# Exploring a nanobody interface with a NIPSNAP family protein

The target is a NIPSNAP family protein from Actinomycetes.

Target sequence: MSSYELRIYDAVPGRMADLCSRFREHTLELFTEHGIESLGYWVDAQDANRLVYLLRHSDAEASWASFKDDERWLAVKAASEQSGPLTTGITSMFLTPTAFSSMQ

Starting nanobody, numbered sequentially along the chain: QVQLVETGGGLVQPGGSLRLSCTASGFTKKIKFGTWYRQAPGKQRELVAVILGYDGGTNYTDSVRGRFTISRDNTKNMVYLQMNSLKPEDTAVYYCNVDYSKSWGQGTQVTVSS

All structures and effects on binding described here are computed estimates, and none has been tested by experiment.

## Position 100 and the CDR2 side chains

Q: In the binder's CDR3, Y100 hydrogen-bonds to target H26 and packs against H26, E29, L30 and R72. Does Y100W affect binding?

A: It seems to: predicted binding weakens sharply. The mutant has no reliable bound arrangement, perhaps because the larger tryptophan ring does not fit among these helical side chains. The starting design remains the parent sequence.

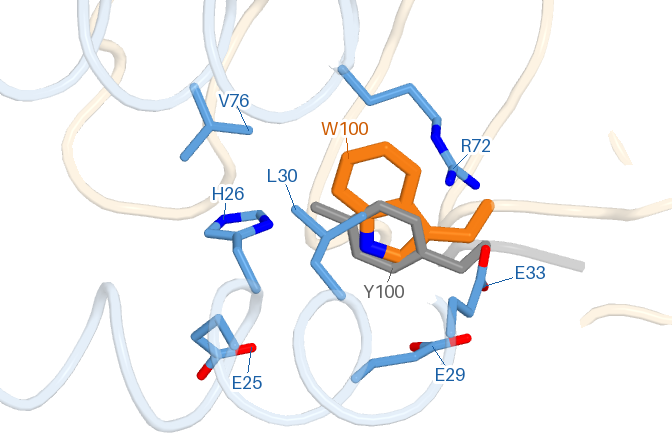
Y100W near target H26, E29, L30 and R72, with the old side chain gray, the new one orange and target residues blue. In every panel, a dashed line is a polar contact in that particular model; the text counts only contacts that most of the models share.

Q: Binder V50, in CDR2, rests against target A75. Is the V50P mutant a stronger or weaker binder than the parent sequence?

A: Much weaker, by prediction, and its placement on the target is uncertain. Proline restricts the backbone and removes an amide hydrogen, which may distort the start of CDR2.

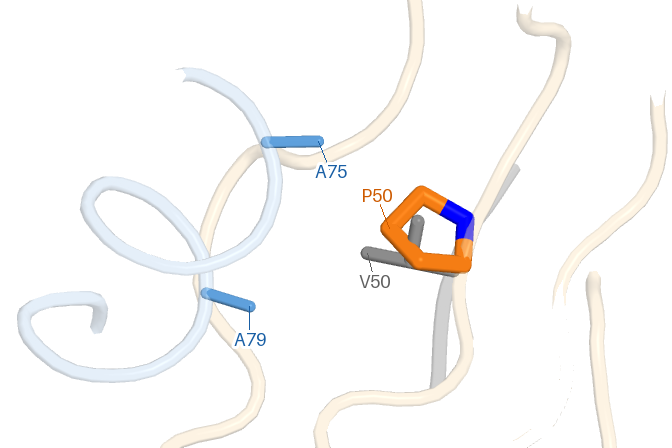
V50P, overlaid on the parent pose, beside target A75 and A79.

Q: V50Y puts an aromatic ring at that same contact with target A75. Does this mutant bind less well than the parent sequence?

A: Yes, it is predicted to bind far less well, with no dependable complex. Alanine lets a partner come close to the helix, and tyrosine probably needs more room than that leaves.

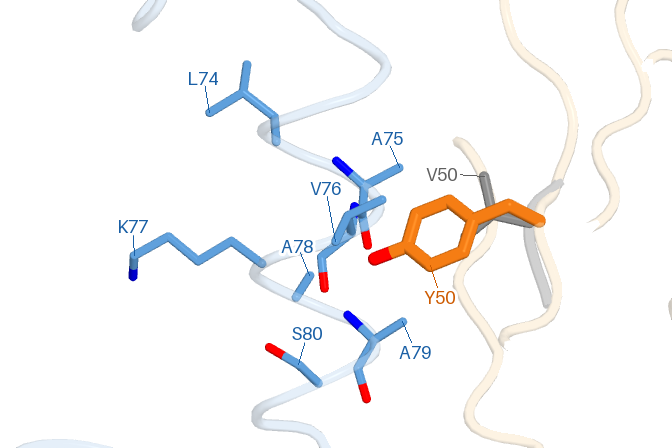
V50Y, overlaid on the parent pose, near target A75, V76, A78 and A79.

Q: Binder L52, also in CDR2, lies against target H26, V76, A79 and S80. How does the L52F mutant compare with the parent sequence in affinity?

A: Its predicted affinity falls far short, and no convincing binding mode emerges. Both side chains are hydrophobic, so shape is the likely problem: a flat ring cannot simply occupy the space of a branched leucine.

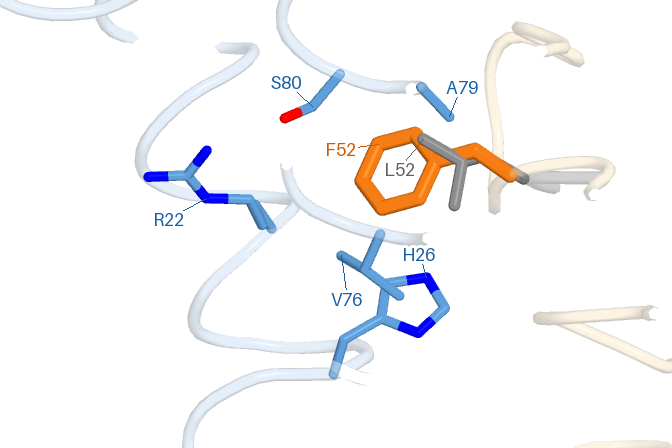
L52F among target H26, V76, A79 and S80.

Q: Binder N59 sits along target A75, A78 and A79. What change in predicted affinity results from N59P?

A: Predicted affinity falls steeply, and the mutant cannot be placed with confidence. Proline may disrupt the backbone that holds this end of CDR2 against the alanine-rich helix face.

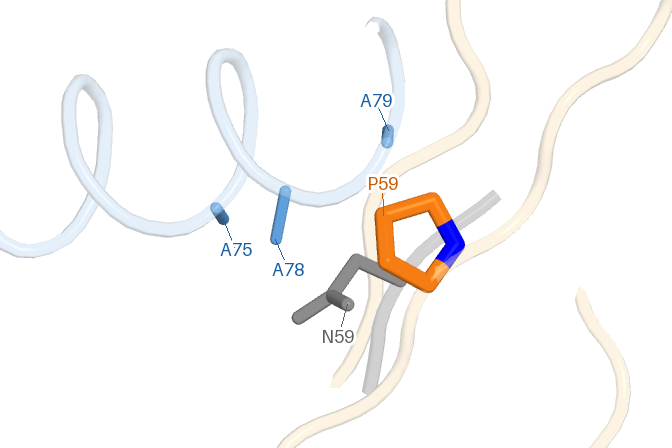
N59P, overlaid on the parent pose, beside target A75, A78 and A79.

Q: N59F+Y100L replaces both the binder asparagine on those alanines and the tyrosine bonded to target H26. Does the pair affect binding?

A: It appears to: modelled binding is much weaker, with no trustworthy pose. One site gains bulk while the other loses a ring, and this mutant alone cannot show which matters.

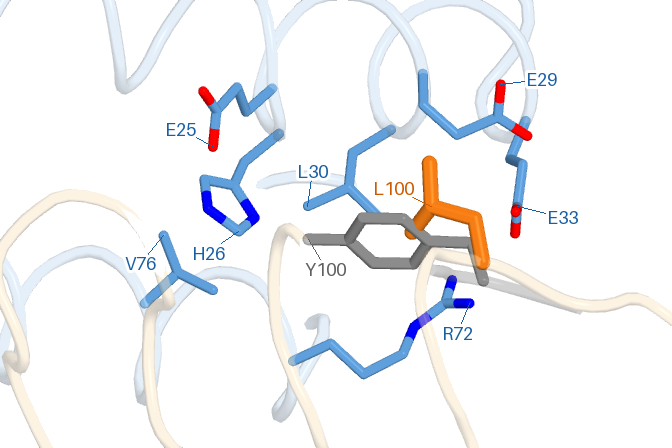
The Y100L substitution, overlaid on the parent pose, near target H26, E29, L30 and R72.

## CDR3 and the small residues of CDR2

Q: Binder K102, in CDR3, only grazes target E33. Is the K102G mutant stronger or weaker than the parent sequence?

A: Far weaker in the prediction, and its bound position is unresolved. So faint a contact does not explain this. Glycine might loosen CDR3, or the positive charge might help near the target's glutamates.

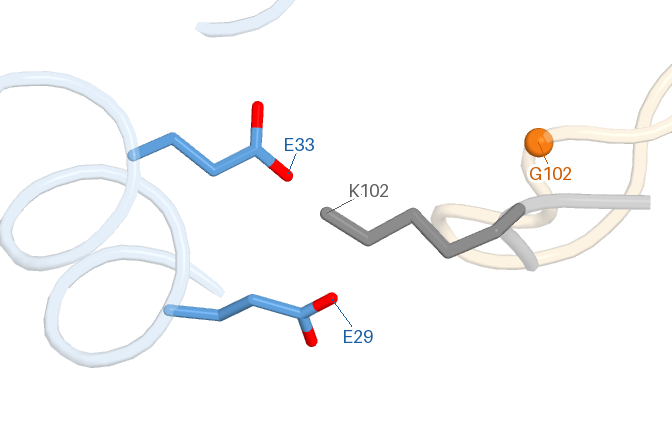
K102G near target E29 and E33.

Q: Y100L on its own replaces the binder ring that meets target H26, E29, L30 and R72. Does this mutant bind less well than the parent sequence?

A: Yes, predicted binding is much poorer, without a credible complex. Y100L could therefore account for the double mutant's result, leaving the effect of N59F unknown. Leucine may lack the reach and flat surface this site needs.

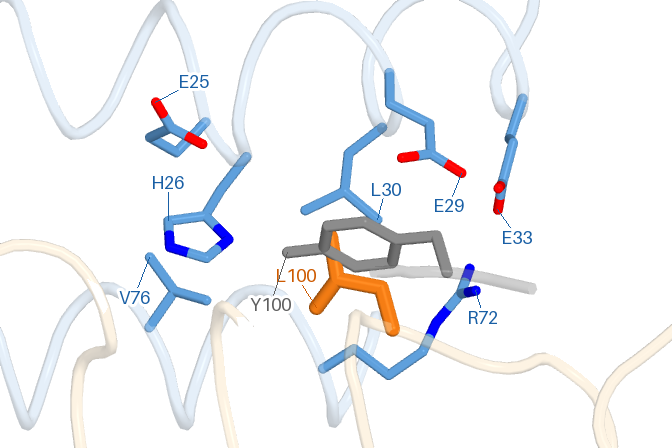
Y100L near target H26, E29, L30 and R72.

Q: V50N swaps the binder valine on target A75 for a polar residue of similar size. How does its affinity compare with that of the parent sequence?

A: It is predicted to fall well short, and the docking is unreliable. An amide finds no hydrogen-bond partner in alanine's methyl group. Together, the substitutions at position 50 suggest a need for a compact, nonpolar side chain on an ordinary backbone.

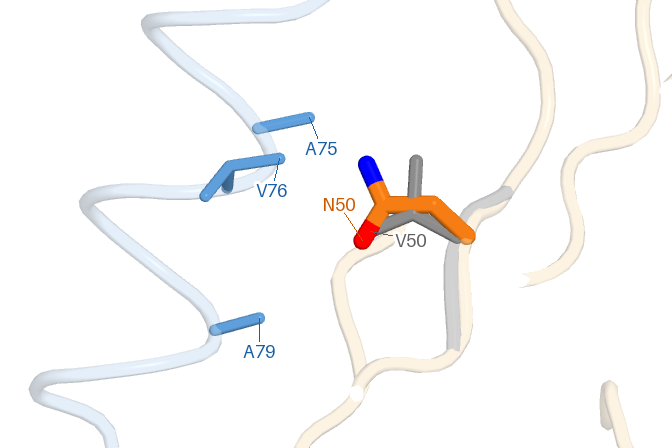
V50N, overlaid on the parent pose, near target A75, V76 and A79.

Q: Binder G57, in CDR2, just brushes target A79 and Q82. What does G57V do to predicted affinity?

A: Predicted affinity drops a long way, and no pose is well supported. Glycine can adopt backbone angles that valine resists, and the loop may depend on them. None of the substitutions so far is carried forward.

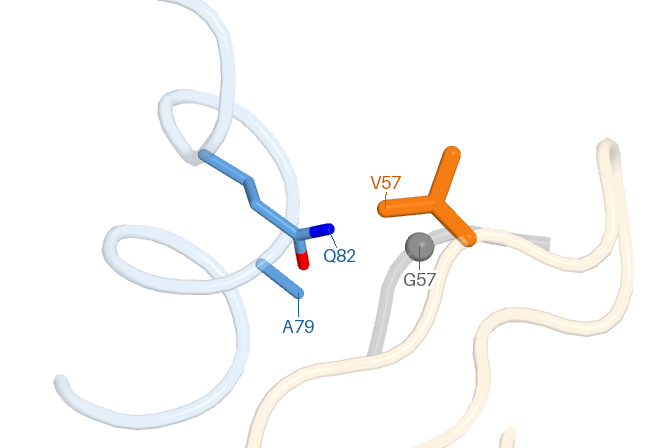
G57V beside target A79 and Q82.

## Around target H26 and the alanine-rich helix

Q: Binder F33, in CDR1, contacts target H26 and V76, while Y54, in CDR2, covers target D18, S21, R22 and E25. Does F33V+Y54S affect binding?

A: It seems to: predicted binding improves greatly, and this mutant becomes the parent sequence. Yet the contacts shrink. V33 keeps only H26, S54 scarcely reaches E25, and binder L52 no longer packs against H26. Relief of crowding is possible, but the contacts do not explain the gain, and neither substitution can be credited separately.

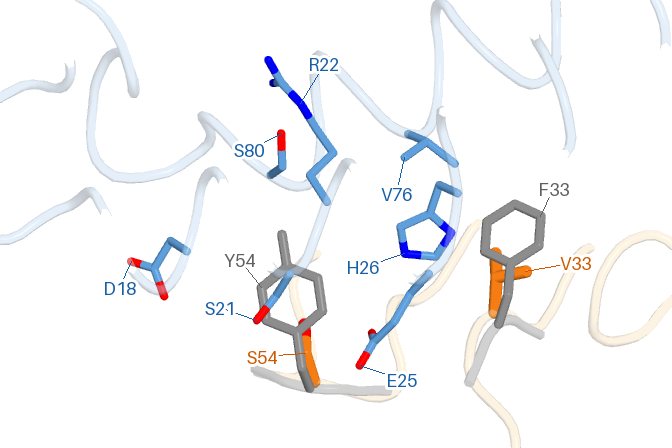
F33V+Y54S near target D18, S21, R22, E25, H26 and V76.

Q: Binder G57 again lies at the edge of contact with target A79 and Q82. Is the G57F mutant stronger or weaker than the new parent sequence?

A: Much weaker, according to the prediction. F57 packs against target A75, A78 and A79, but the binder shifts. Its T35, Y37 and V50 now meet target R72, while V33 leaves H26, and framework residue L47 loses both its contact with A75 and its backbone hydrogen bond to E71. The ring seems to find room at the expense of the original fit.

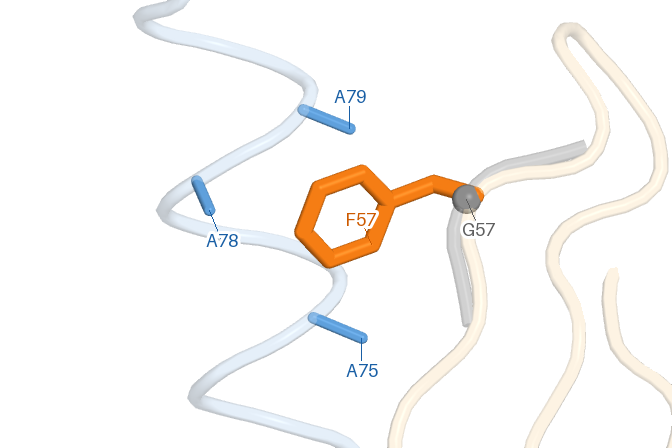
G57F beside target A75, A78 and A79, with the parent binder overlaid on the mutant's pose.

Q: In this parent sequence, binder L52 contacts target V76, A79 and S80, and binder K102 forms a salt bridge with target E33. Does the L52Y+K102R mutant bind less well?

A: Yes, it is expected to bind far less well, and its pose is uncertain. Arginine preserves the positive charge, so the ring at 52 is the more likely culprit, though the pair does not establish that.

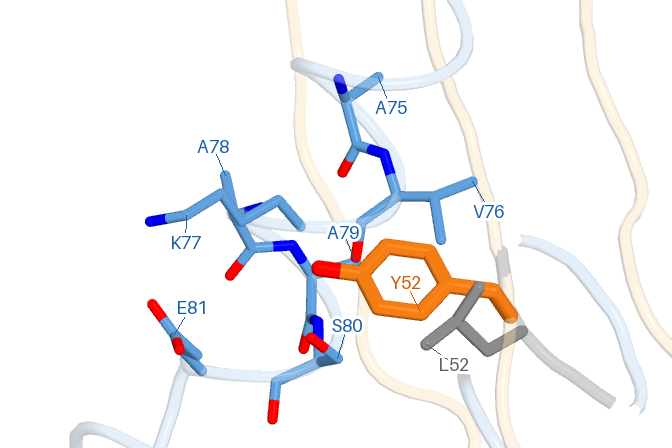
The L52Y substitution, overlaid on the parent pose, near target V76, A79 and S80.

Q: Binder Y100 still hydrogen-bonds to target H26 and packs against H26, E29, L30 and R72. How does the Y100F mutant compare with the parent sequence in affinity?

A: It outperforms the parent sequence in the prediction and takes its place. F100 gives up the hydrogen bond and packs against target R72 and V76. Elsewhere, binder T58 adds a hydrogen bond to target Q82, L47 loses its contacts with E71 and R72, and binder D55 comes near the like-charged target D18.

The hydroxyl is evidently dispensable here. A six-membered ring may suit the site better than tryptophan or leucine, although those were tried in the starting design.

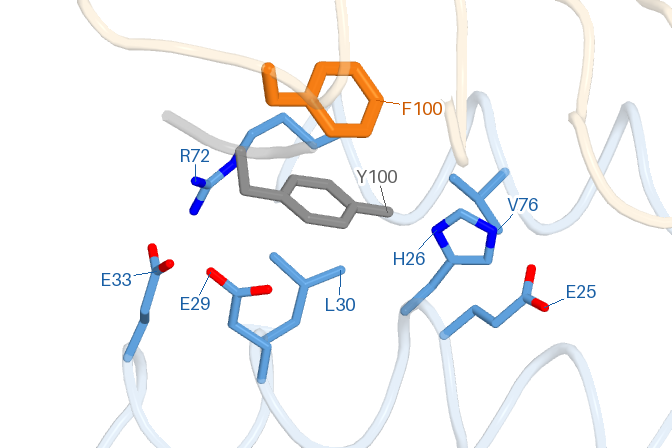
Y100F near target H26, E29, L30, R72 and V76.

## CDR2 from position 52 to 58

Q: G57N places an amide where the binder's glycine skims target A79 and Q82. How does predicted affinity change?

A: Predicted affinity falls, even though N57 packs against Q82 and hydrogen-bonds to it. Valine, phenylalanine and asparagine all do worse than glycine, which suggests that backbone freedom or lack of bulk matters more here than an added contact.

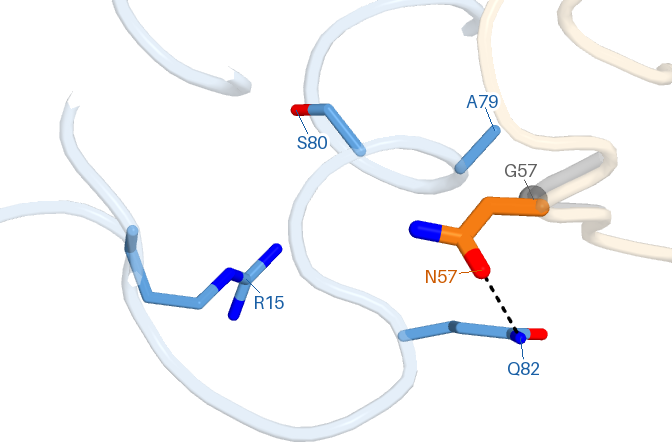
G57N near target R15, A79, S80 and Q82.

Q: Binder L52 rests on target V76, A79 and S80, now with the smaller V33 and S54 in the parent sequence. Does L52F affect binding in this setting?

A: It seems to: predicted binding weakens greatly, and no reliable complex forms in the model. The intervening substitutions apparently have not made room for a ring.

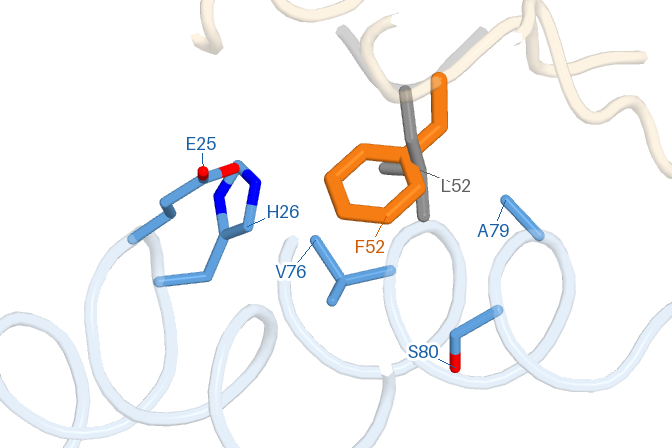
L52F near target H26, V76, A79 and S80.

Q: Binder S54 lightly touches target S21 and E25, and binder T58 hydrogen-bonds to target Q82 through backbone and side chain. Is the S54T+T58R mutant stronger or weaker than the parent sequence?

A: Weaker, by prediction. T54 packs against target E25 and binder V50 gains contact with A79, but R58 hardly reaches A79 and Q82. Losing the hydrogen bonds to Q82 plausibly outweighs the new packing, though neither substitution is tested alone.

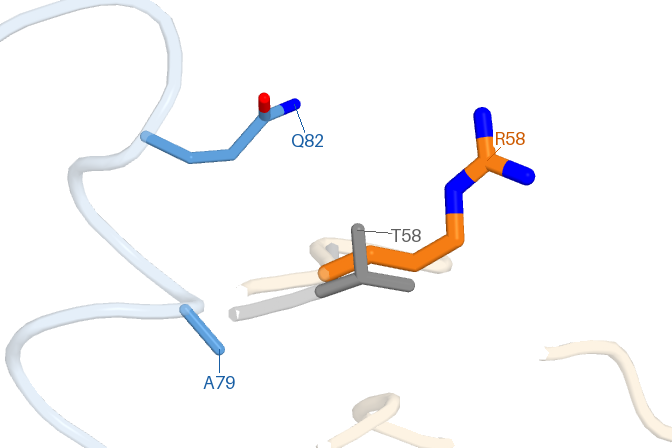
The T58R substitution beside target A79 and Q82.

Q: L52Y by itself replaces the binder leucine on target V76, A79 and S80. Does this mutant bind less well than the parent sequence?

A: Yes, its predicted binding is far poorer, with no convincing placement. Both rings tried at 52 thus appear to fit badly. L52Y may also be enough to explain the result of L52Y+K102R, so the effect of K102R remains open.

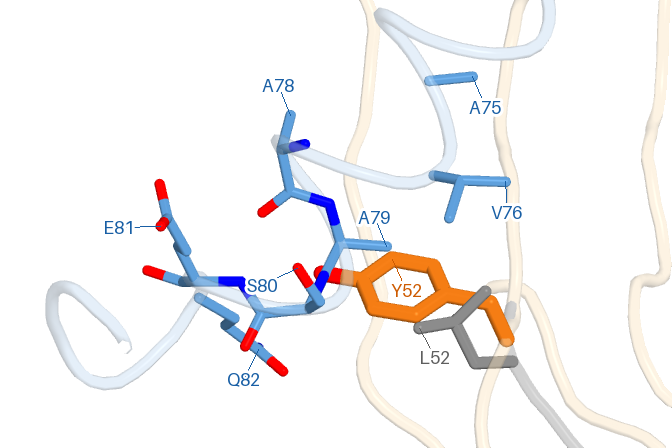
L52Y, overlaid on the parent pose, near target V76, A79 and S80.

Q: S54F replaces the binder serine that makes only glancing contact with target S21 and E25. How does this mutant compare with the parent sequence in affinity?

A: Its predicted affinity is higher, and S54F is kept. F54 spreads across target D18, S21, R22, E25 and H26, and neighboring binder D55 gains a salt bridge with target R15. The ring probably rests on the carbon-rich portions of these polar side chains. Since the starting design also has a ring here, the earlier gain from F33V+Y54S need not mean that position 54 should be small.

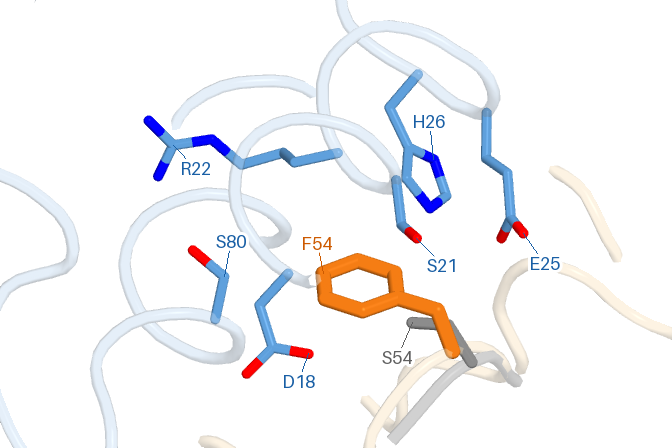
S54F near target D18, S21, R22, E25 and H26.

## What this target wants from a binder

The best design overall carries F33V+Y54F+Y100F relative to the start. It is predicted to bind far better than the starting nanobody, with a confidently modelled interface.

Final sequence: QVQLVETGGGLVQPGGSLRLSCTASGFTKKIKVGTWYRQAPGKQRELVAVILGFDGGTNYTDSVRGRFTISRDNTKNMVYLQMNSLKPEDTAVYYCNVDFSKSWGQGTQVTVSS

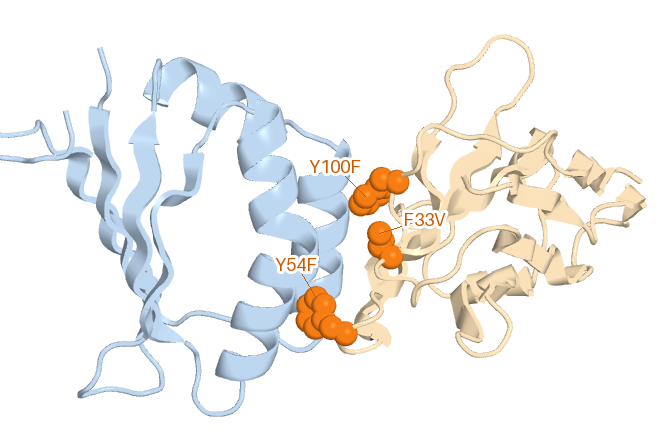
The whole final complex, with the target pale blue, the binder pale orange and the side chains that differ from the start as orange spheres.

The predictions favor a binder that spans two helical stretches of the target, R15 to E29 and R72 to S80. On the first, they favor phenylalanine at binder position 54, lying across D18 to H26. Binder V33 meets H26, although its individual contribution is untested. Charged binder residues flank this packing: K32 pairs with target E29, and D55 pairs with R15 while remaining close to the like-charged D18.

On the second stretch, the predictions favor closely fitted side chains: binder V50 on target A75, L52 on V76, A79 and S80, N59 on A78 and A79, and F100 on R72 and V76. They also favor keeping glycine at 57 and, more tentatively, threonine at 58 for its hydrogen bonds to Q82 in the target's adjoining loop.

They argue against rings at 50 or 52, asparagine at 50, proline at 50 or 59, any of the side chains tried at 57, tryptophan or leucine at 100, and glycine at 102. Across this surface, the models reward a side chain whose shape suits its site more consistently than one that merely adds a contact.